# A helical minibinder against a MarR-type protein

The target is a protein containing a MarR-type helix-turn-helix domain. Its site runs from a loop at P17 to S20, along a helix rich in arginine (R27, R32, R35, R36) that also presents M28 and F31, to the stretch from R41 to D48.

Target sequence: MLSISMSTDSTPAPAAPALSSPAADLRMATFRLARRLRSQRAVDTMSDAQFAVLAALSVHGQHTLGELADRERVSAPSMNRTVNCLEESGYLTRTTDTDDRRKVNIALTDAGRSVVEETVRRRDSWLEDALAELTPSQRDVLRSAAELMREVAAR

Starting binder: MSQNEKDVRKDMKAIALEGALVLREVLKENKDNPEVVKSARKKFREFMKAFKILMKRLEETDDTEKQDRIFDELYDAFYEFVREVS

Predicted starting complex, target first:
Amino acid sequence: MLSISMSTDSTPAPAAPALSSPAADLRMATFRLARRLRSQRAVDTMSDAQFAVLAALSVHGQHTLGELADRERVSAPSMNRTVNCLEESGYLTRTTDTDDRRKVNIALTDAGRSVVEETVRRRDSWLEDALAELTPSQRDVLRSAAELMREVAAR
Amino acid sequence: MSQNEKDVRKDMKAIALEGALVLREVLKENKDNPEVVKSARKKFREFMKAFKILMKRLEETDDTEKQDRIFDELYDAFYEFVREVS
């Protein structure tokens, strides 16, 4: 029968930023690049959380409130406040499901779709301009790295 | 205030916190070397002075490009601090 021993040693404190390690370098570079992309906004007052809701609806179609809350990993009351704000701004609508009257579907309006499209356009434009400053071989390195970054993020 | 200003302010505070964590580790690793401790504390104060100046400049602009450059200045100051205490 295996028993658990209590160690007298404390859990090590979180490591200080190790800016000489490959992991720390990648973390900080990724943070810095992602921040510049997020700053490219169609709506200057829209939070990243609000935009994530519109983007989810754009990519995956209509959702119930619960499905959005689960996708965005927030509580249903918190998601309800975000959805209310976006509905008041005209970016999404609520409709009762035709098959299940207890079910409320949330979908983009044309204005919400336009915000997503313009935001993506601004981010892609900024990135294209930034990449134009690189040599072709440097751009190839980034293209290869993107596949690995997707794989790492999926774990 | 714009969402970008809110985000830059939050991210600048996160960088300042990372600077404090670096200092803590340097002091811990060098607690028997008073000259290194004194030098590291001085360099951290210089970094924090830059942080305070840049936070004030952030309050004075609505321009997203200027806000992003302010963050980049702090980021560069942070790396300089780390290099100096390494």
């Amino acid at each position: 029968m295996l028993s658990i021993s209590m160690s007298t040693d404390s859990t090590p404190a979180p490591a200080a930023p190790a800016l000489s390690s490959p992991a720390a370098d990648l973390r900080m570079a990724t943070f810095r690049l992602a921040r510049r992309l997020r700053s490219q906004r169609a709506v200057d007052t829209m939070s990243d959380a609000q935009f994530a809701v519109l983007a989810a609806l754009s990519v995956h179609g209509q959702h119930t409130l619960g499905e959005l809350a689960d996708r965005e990993r927030v509580s249903a009351p918190s998601m309800n406040r975000t959805v209310n704000c976006l509905e008041e701004s005209g970016y999404l609508t609520r409709t009762t499901d035709t098959d299940d009257r207890r079910k409320v579907n949330i979908a983009l309006t044309d204005a919400g779709r336009s915000v997503v499209e313009e935001t993506v356009r601004r981010r892609d434009s900024w990135l294209e301009d930034a990449l134009a400053e690189l040599t072709p071989s440097q751009r190839d390195v980034l293209r290869s790295a993107a596949e690995l970054m997707r794989e790492v993020a999926a774990r | 205030m714009s969402q970008n200003e809110k985000d830059v302010r939050k991210d600048m505070k996160a960088i300042a916190l990372e600077g404090a964590l670096v200092l803590r580790e340097v002091l811990k690793e060098n607690k028997d070397n008073p000259e290194v401790v004194k030098s590291a504390r001085k360099k951290f104060r210089e970094f924090m002075k830059a942080f305070k100046i840049l936070m004030k400049r952030l309050e004075e602009t609505d321009d997203t490009e200027k806000q992003d450059r302010i963050f980049d200045e702090l980021y560069d100051a942070f790396y300089e601090f780390v290099r100096e205490v390494s």

The 86-residue binder met this site with helices 1 and 3, and each round edited the best design so far, called the working design. All structures and binding effects here were computed, and none was measured.

## Helix 1 and the C-terminal end

Round 1 made N4M and E18D, which seemed in the prediction to hurt binding badly. Binder N4 had rested on target S39 and hydrogen-bonded to R41, while binder E18 had formed a salt bridge with R27. Methionine lacks the amide for that bond and aspartate has less reach, but the variant had no reliable pose to show which mattered.

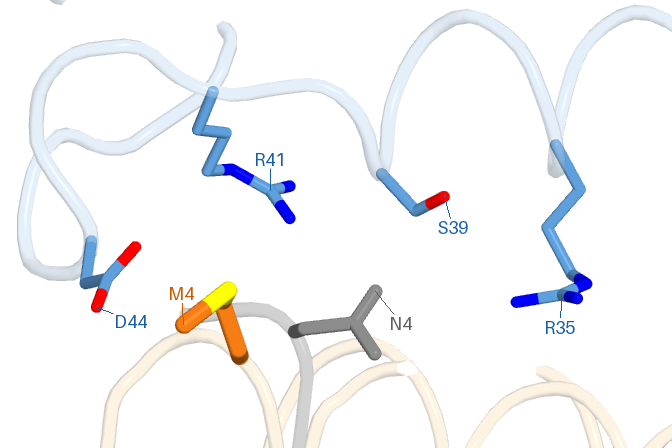
N4M overlaid on the earlier pose near target R35, S39, R41 and D44, with the old side chain gray, the new one orange and target residues blue. The close-ups each come from a single predicted structure, whose polar contacts are dashed; the discussion ignores those that don't recur across predictions.

Round 2 introduced F78M and S86Q, and the predicted verdict was improvement. Methionine lay against target L19 as phenylalanine had. The binder's terminal serine had made no lasting contact, whereas the longer glutamine hydrogen-bonded to the backbone of target P17, possibly anchoring that end. The pose shifted at some cost, including the bonds from binder N4 to R41 and E18 to R27. Both edits entered the working design.

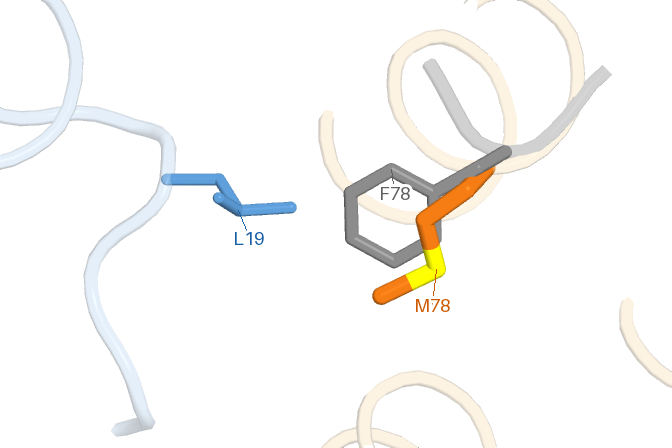
F78M beside target L19.

## The arginine-rich face and its margins

Round 3 tested D7A and D76E, which came out level with the working design in the prediction and were not kept. Alanine gave up binder D7's salt bridge to target R41 but also removed a negative charge near target D48, so the effects may have cancelled. E76 preserved the salt bridge to R32.

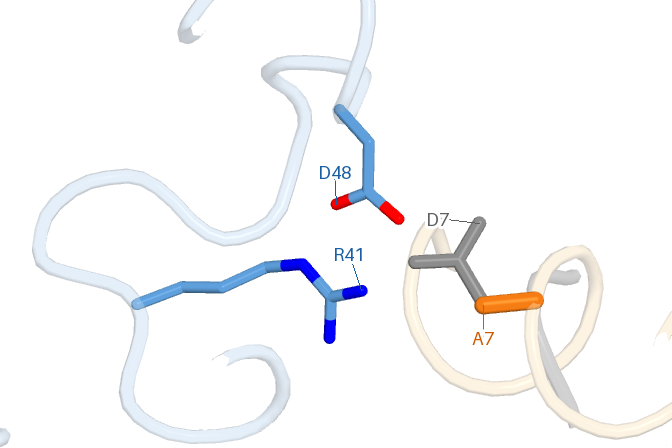
D7A beside target R41 and D48.

Round 4 brought E65M and Y79H, giving a looser predicted partner. Methionine lost the salt bridge that binder E65 made to target R36, and histidine lost tyrosine's faint contact with L19. Binder V82 also came off L19. The missing charge pair was a plausible cause, though it was not isolated.

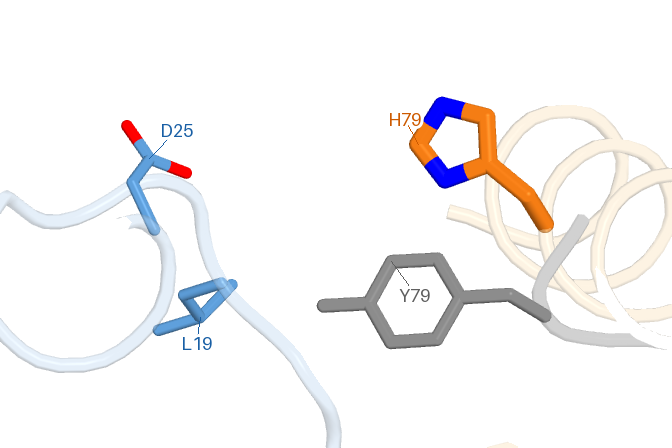
Y79H near target L19 and D25.

With N4F and Y79L in round 5, the binder was predicted to bind far more loosely. Binder N4 had only grazed target R35, S39, R41 and D44, and Y79 had grazed L19. No dependable pose emerged, and such light contacts did not explain so large a loss, though a phenyl ring may suit N4's polar surroundings poorly.

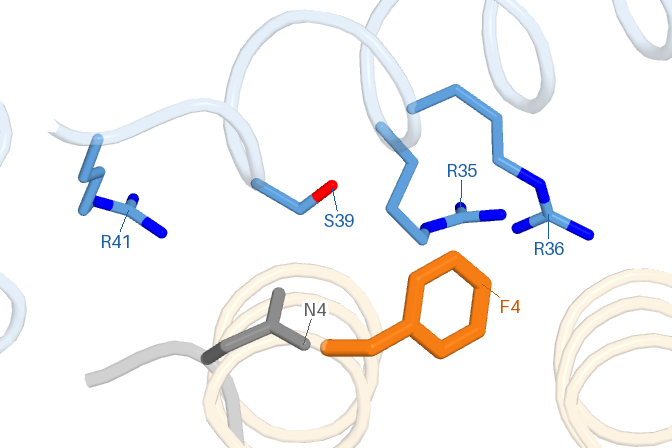
N4F near target R35, R36, S39 and R41.

Round 6 made D11W and E25L, which appeared to hurt modelled binding severely. Binder D11 had sat against target F31, and E25 against P17. The variant could not be placed with confidence. Tryptophan may have been too bulky beside F31, and both edits removed negative charge from a binder facing a positive site.

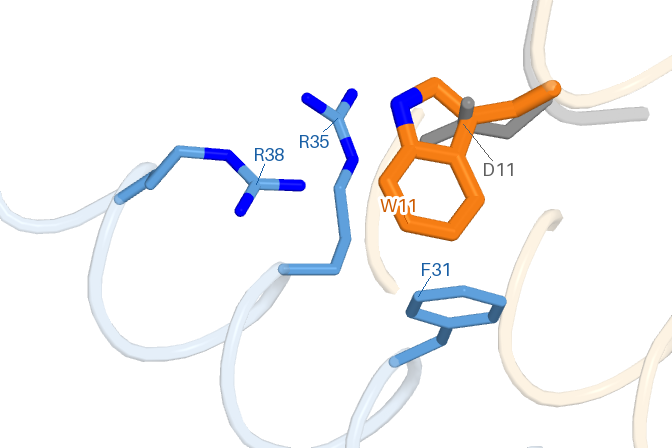
D11W near target F31, R35 and R38.

For E29A and Y75F in round 7, the computed verdict was essentially no change, and neither was kept. Binder E29 had only brushed target A15, and alanine made no steady contact. F75 covered target M28 and R32 just as tyrosine had, suggesting that the hydroxyl was dispensable here.

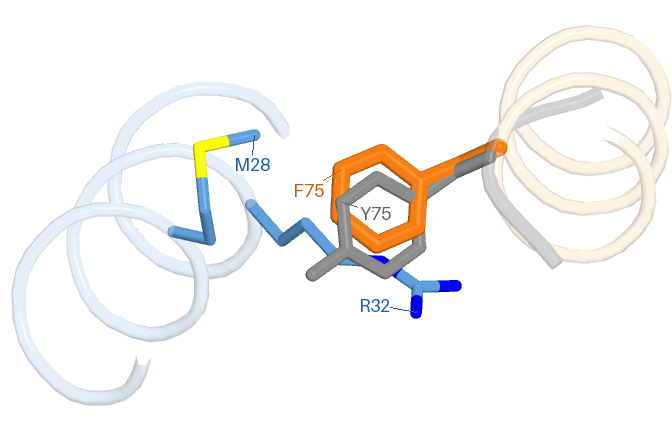
Y75F beside target M28 and R32.

Round 8 tested E29D and D72Q, which fell far behind the working design in the prediction and gave no trustworthy pose. Binder E29 was peripheral, but D72 had formed salt bridges with target R32 and R36. Neutral glutamine cannot replace that charge pairing, making D72Q the likelier cause.

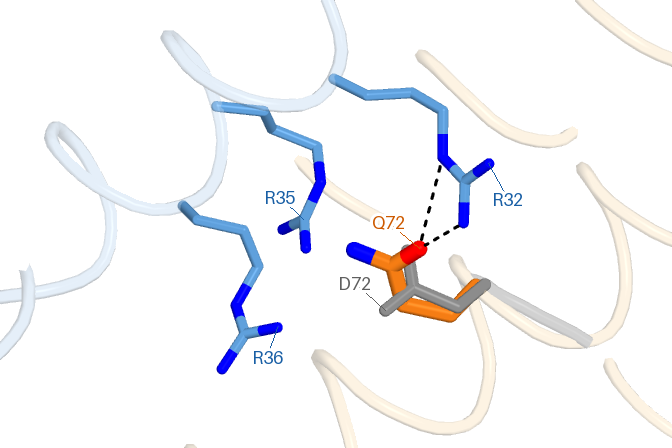
D72Q near target R32, R35 and R36.

Round 9 combined Y75E and Y79H, yielding a partner predicted to be about unchanged, so neither was adopted. E75 retained contact with target M28, reached M1, and traded the ring's packing on R32 for a salt bridge. H79 skimmed L19 as tyrosine had. Its tolerance here pointed toward E65M as the problem in round 4, unless E75 was compensating.

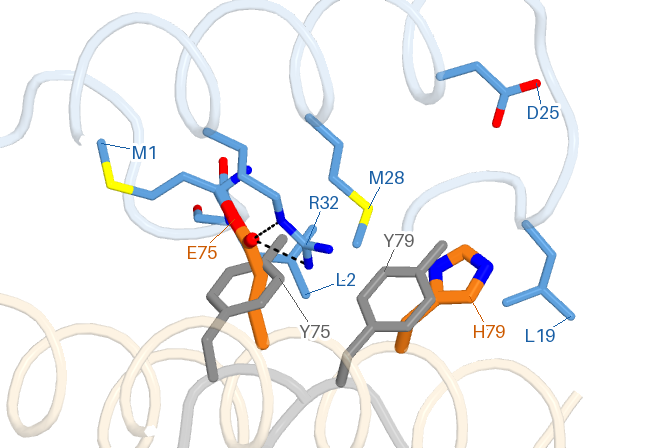
Y75E and Y79H near target M1, L19, D25, M28 and R32.

With E25K and D68E in round 10, modelled binding loosened. K25 lost the glutamate's contact with target P17 and added positive charge. Binder D68 had paired with R35 and R36 and hydrogen-bonded to S39; E68 still touched them but kept only the R35 salt bridge. The pose shifted, and the shorter acid seemed the better fit.

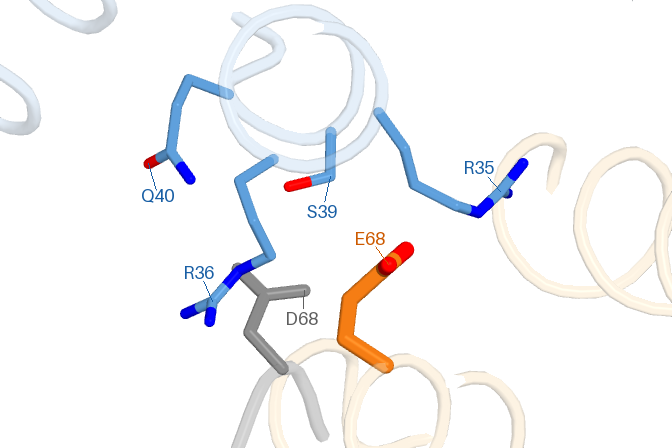
D68E beside target R35, R36 and S39.

## The target's N-terminal region and the R41 end

Round 11 made E5K and M78Y, which seemed to hurt predicted binding. Binder position 5 had no stable contact either way, although the charge reversal could have acted at a distance. Y78 left target L19, where methionine had packed, and only grazed M6. The pose moved, taking binder V22 off P17 and V82 off L19. Since phenylalanine had also packed on L19, the added hydroxyl may have been unwelcome.

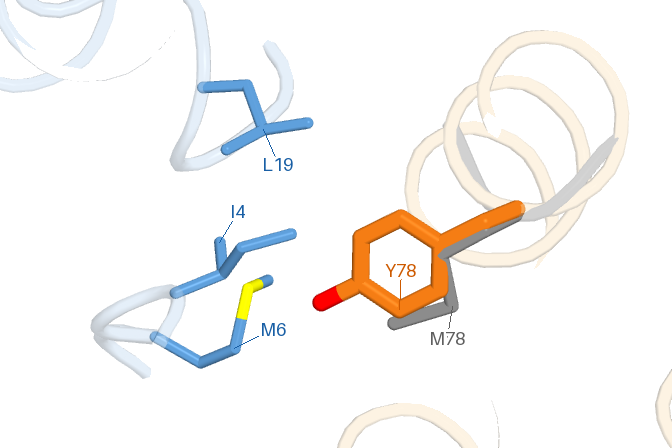
M78Y near target I4, M6 and L19, with the old binder overlaid on the new pose.

Round 12 introduced D7N and Q86M, and the predicted verdict was severe impairment. N7 exchanged the salt bridge to target R41 for a hydrogen bond to D48. M86 lost glutamine's bond to the P17 backbone and only brushed I4 and S20 in a shifted pose. Because round 3 had tolerated losing D7's charge, suspicion fell more on Q86M.

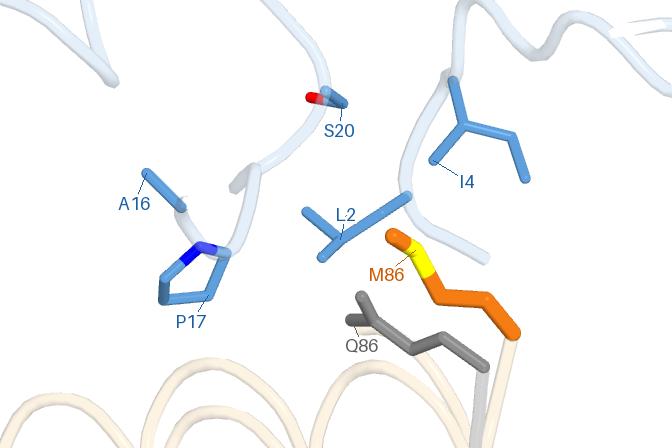
Q86M near target I4, P17 and S20.

Round 13 tested N4Y and E29D, which came out behind the working design in the prediction. D29 lost a marginal contact with target A15. Y4 engaged more than asparagine had, hydrogen-bonding to R35 and R41 and packing on R41. However, the pose shifted and binder Q3 lost its packing on R41 and M46 and its backbone bond to D44. The new contacts apparently did not repay that loss.

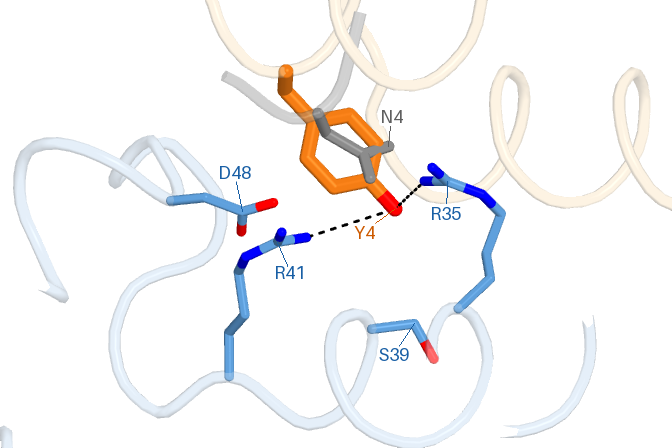
N4Y near target R35, S39, R41 and D48, with the old binder overlaid on the new pose.

Round 14 paired D76Y and Y79A, making a looser predicted partner. Y76 merely grazed target R32, where aspartate had formed a salt bridge, and A79 lost the light contact with L19. Binder V22 and V82 also left the target loop as the pose shifted. Together with round 3, this suggested that position 76 wanted an acid.

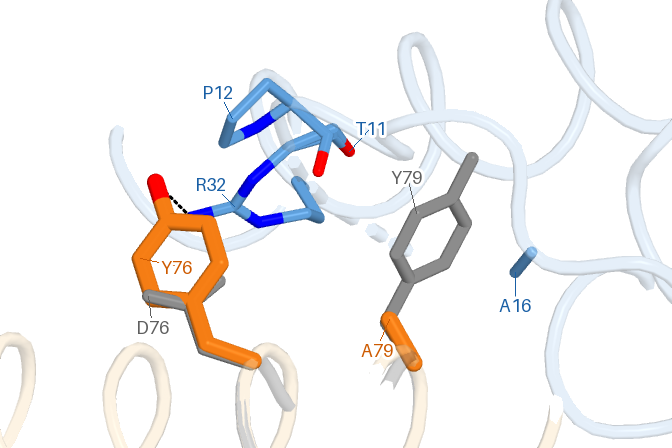
D76Y and Y79A near target T11, P12, A16 and R32, with the old binder overlaid on the new pose.

## The hydrophobic patch from L19 to F31

With A14I and V82A in round 15, the binder was predicted to bind more tightly. Binder A14 had made no steady contact, whereas isoleucine reached target F31. A82 gave up valine's packing on L19, only brushing it and A18. In the shifted pose, binder I15 also met F31, D11 regained R35 and N4 bonded to R41 again. Better burial of F31 was a plausible source of the gain, and both edits were carried forward.

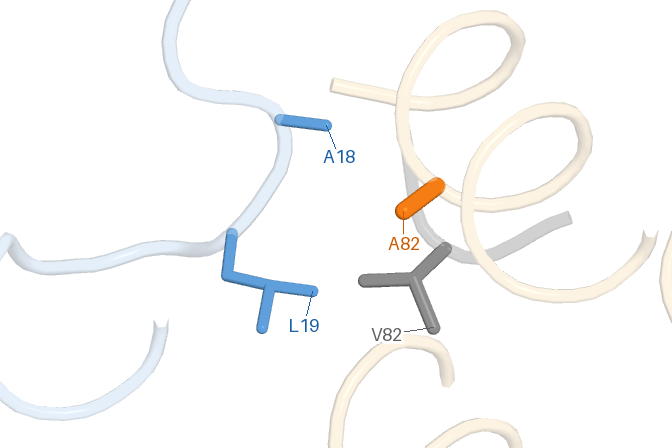
V82A beside target A18 and L19.

Round 16 made I15V and E18Q, which seemed to help modelled binding. The smaller V15 eased off target F31, touching it and M28 only lightly. Binder E18 had by then recovered its salt bridge to R27; Q18 replaced this with a hydrogen bond, stayed on M28 and added L19. A neutral amide may sit more comfortably among those hydrophobic side chains. Binder Y79 gained packing on P17 and Q86 bonded to S20. Both edits were kept.

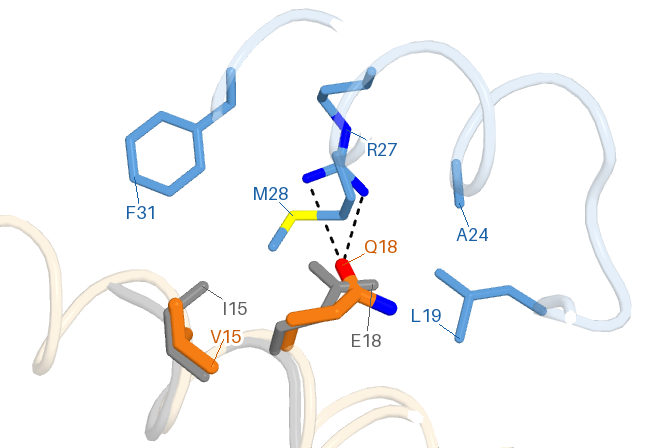
E18Q and I15V near target L19, A24, R27, M28 and F31.

## What the target wants

The best design carried A14I, I15V, E18Q, F78M, V82A and S86Q. It was predicted to bind far better than the start, with a confidently modelled interface.

Final binder: MSQNEKDVRKDMKIVALQGALVLREVLKENKDNPEVVKSARKKFREFMKAFKILMKRLEETDDTEKQDRIFDELYDAMYEFAREVQ

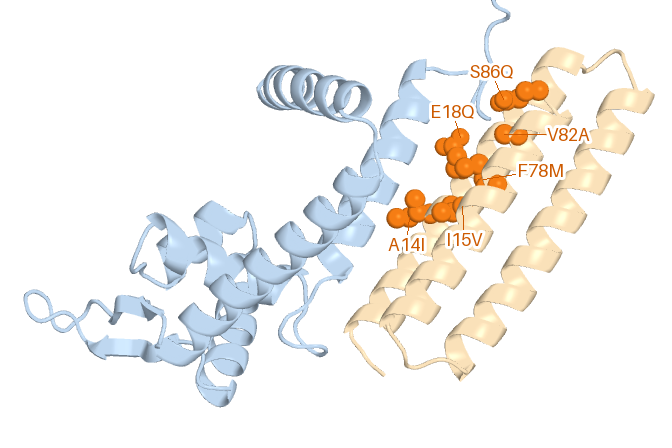
The final complex, with the target pale blue, the binder pale orange and side chains differing from the start as orange spheres.

Edits came in pairs, so preferences at single positions remain inferences. The predictions favored acids on binder helix 3, at 65, 68, 72 and 76, facing target R32, R35 and R36. Aspartate looked best at 68, while either acid served at 76. Position 75 accepted an aromatic ring or glutamate against M28 and R32.

They also favored covering target F31 with binder I14, F71 and the compact D11, and meeting L19, M28 and R27 with glutamine at 18. At one end, binder Q3 and N4 held the R41 loop, with D7's charge apparently optional. At the other, Y79 lay across target P17 to L19 and Q86 supplied hydrogen bonds to the loop backbone.

The predictions argued against neutralizing the helix 3 acids, placing large side chains at binder 4 or 11, introducing lysine at 5 or 25, and using tyrosine at 78 or methionine at 86.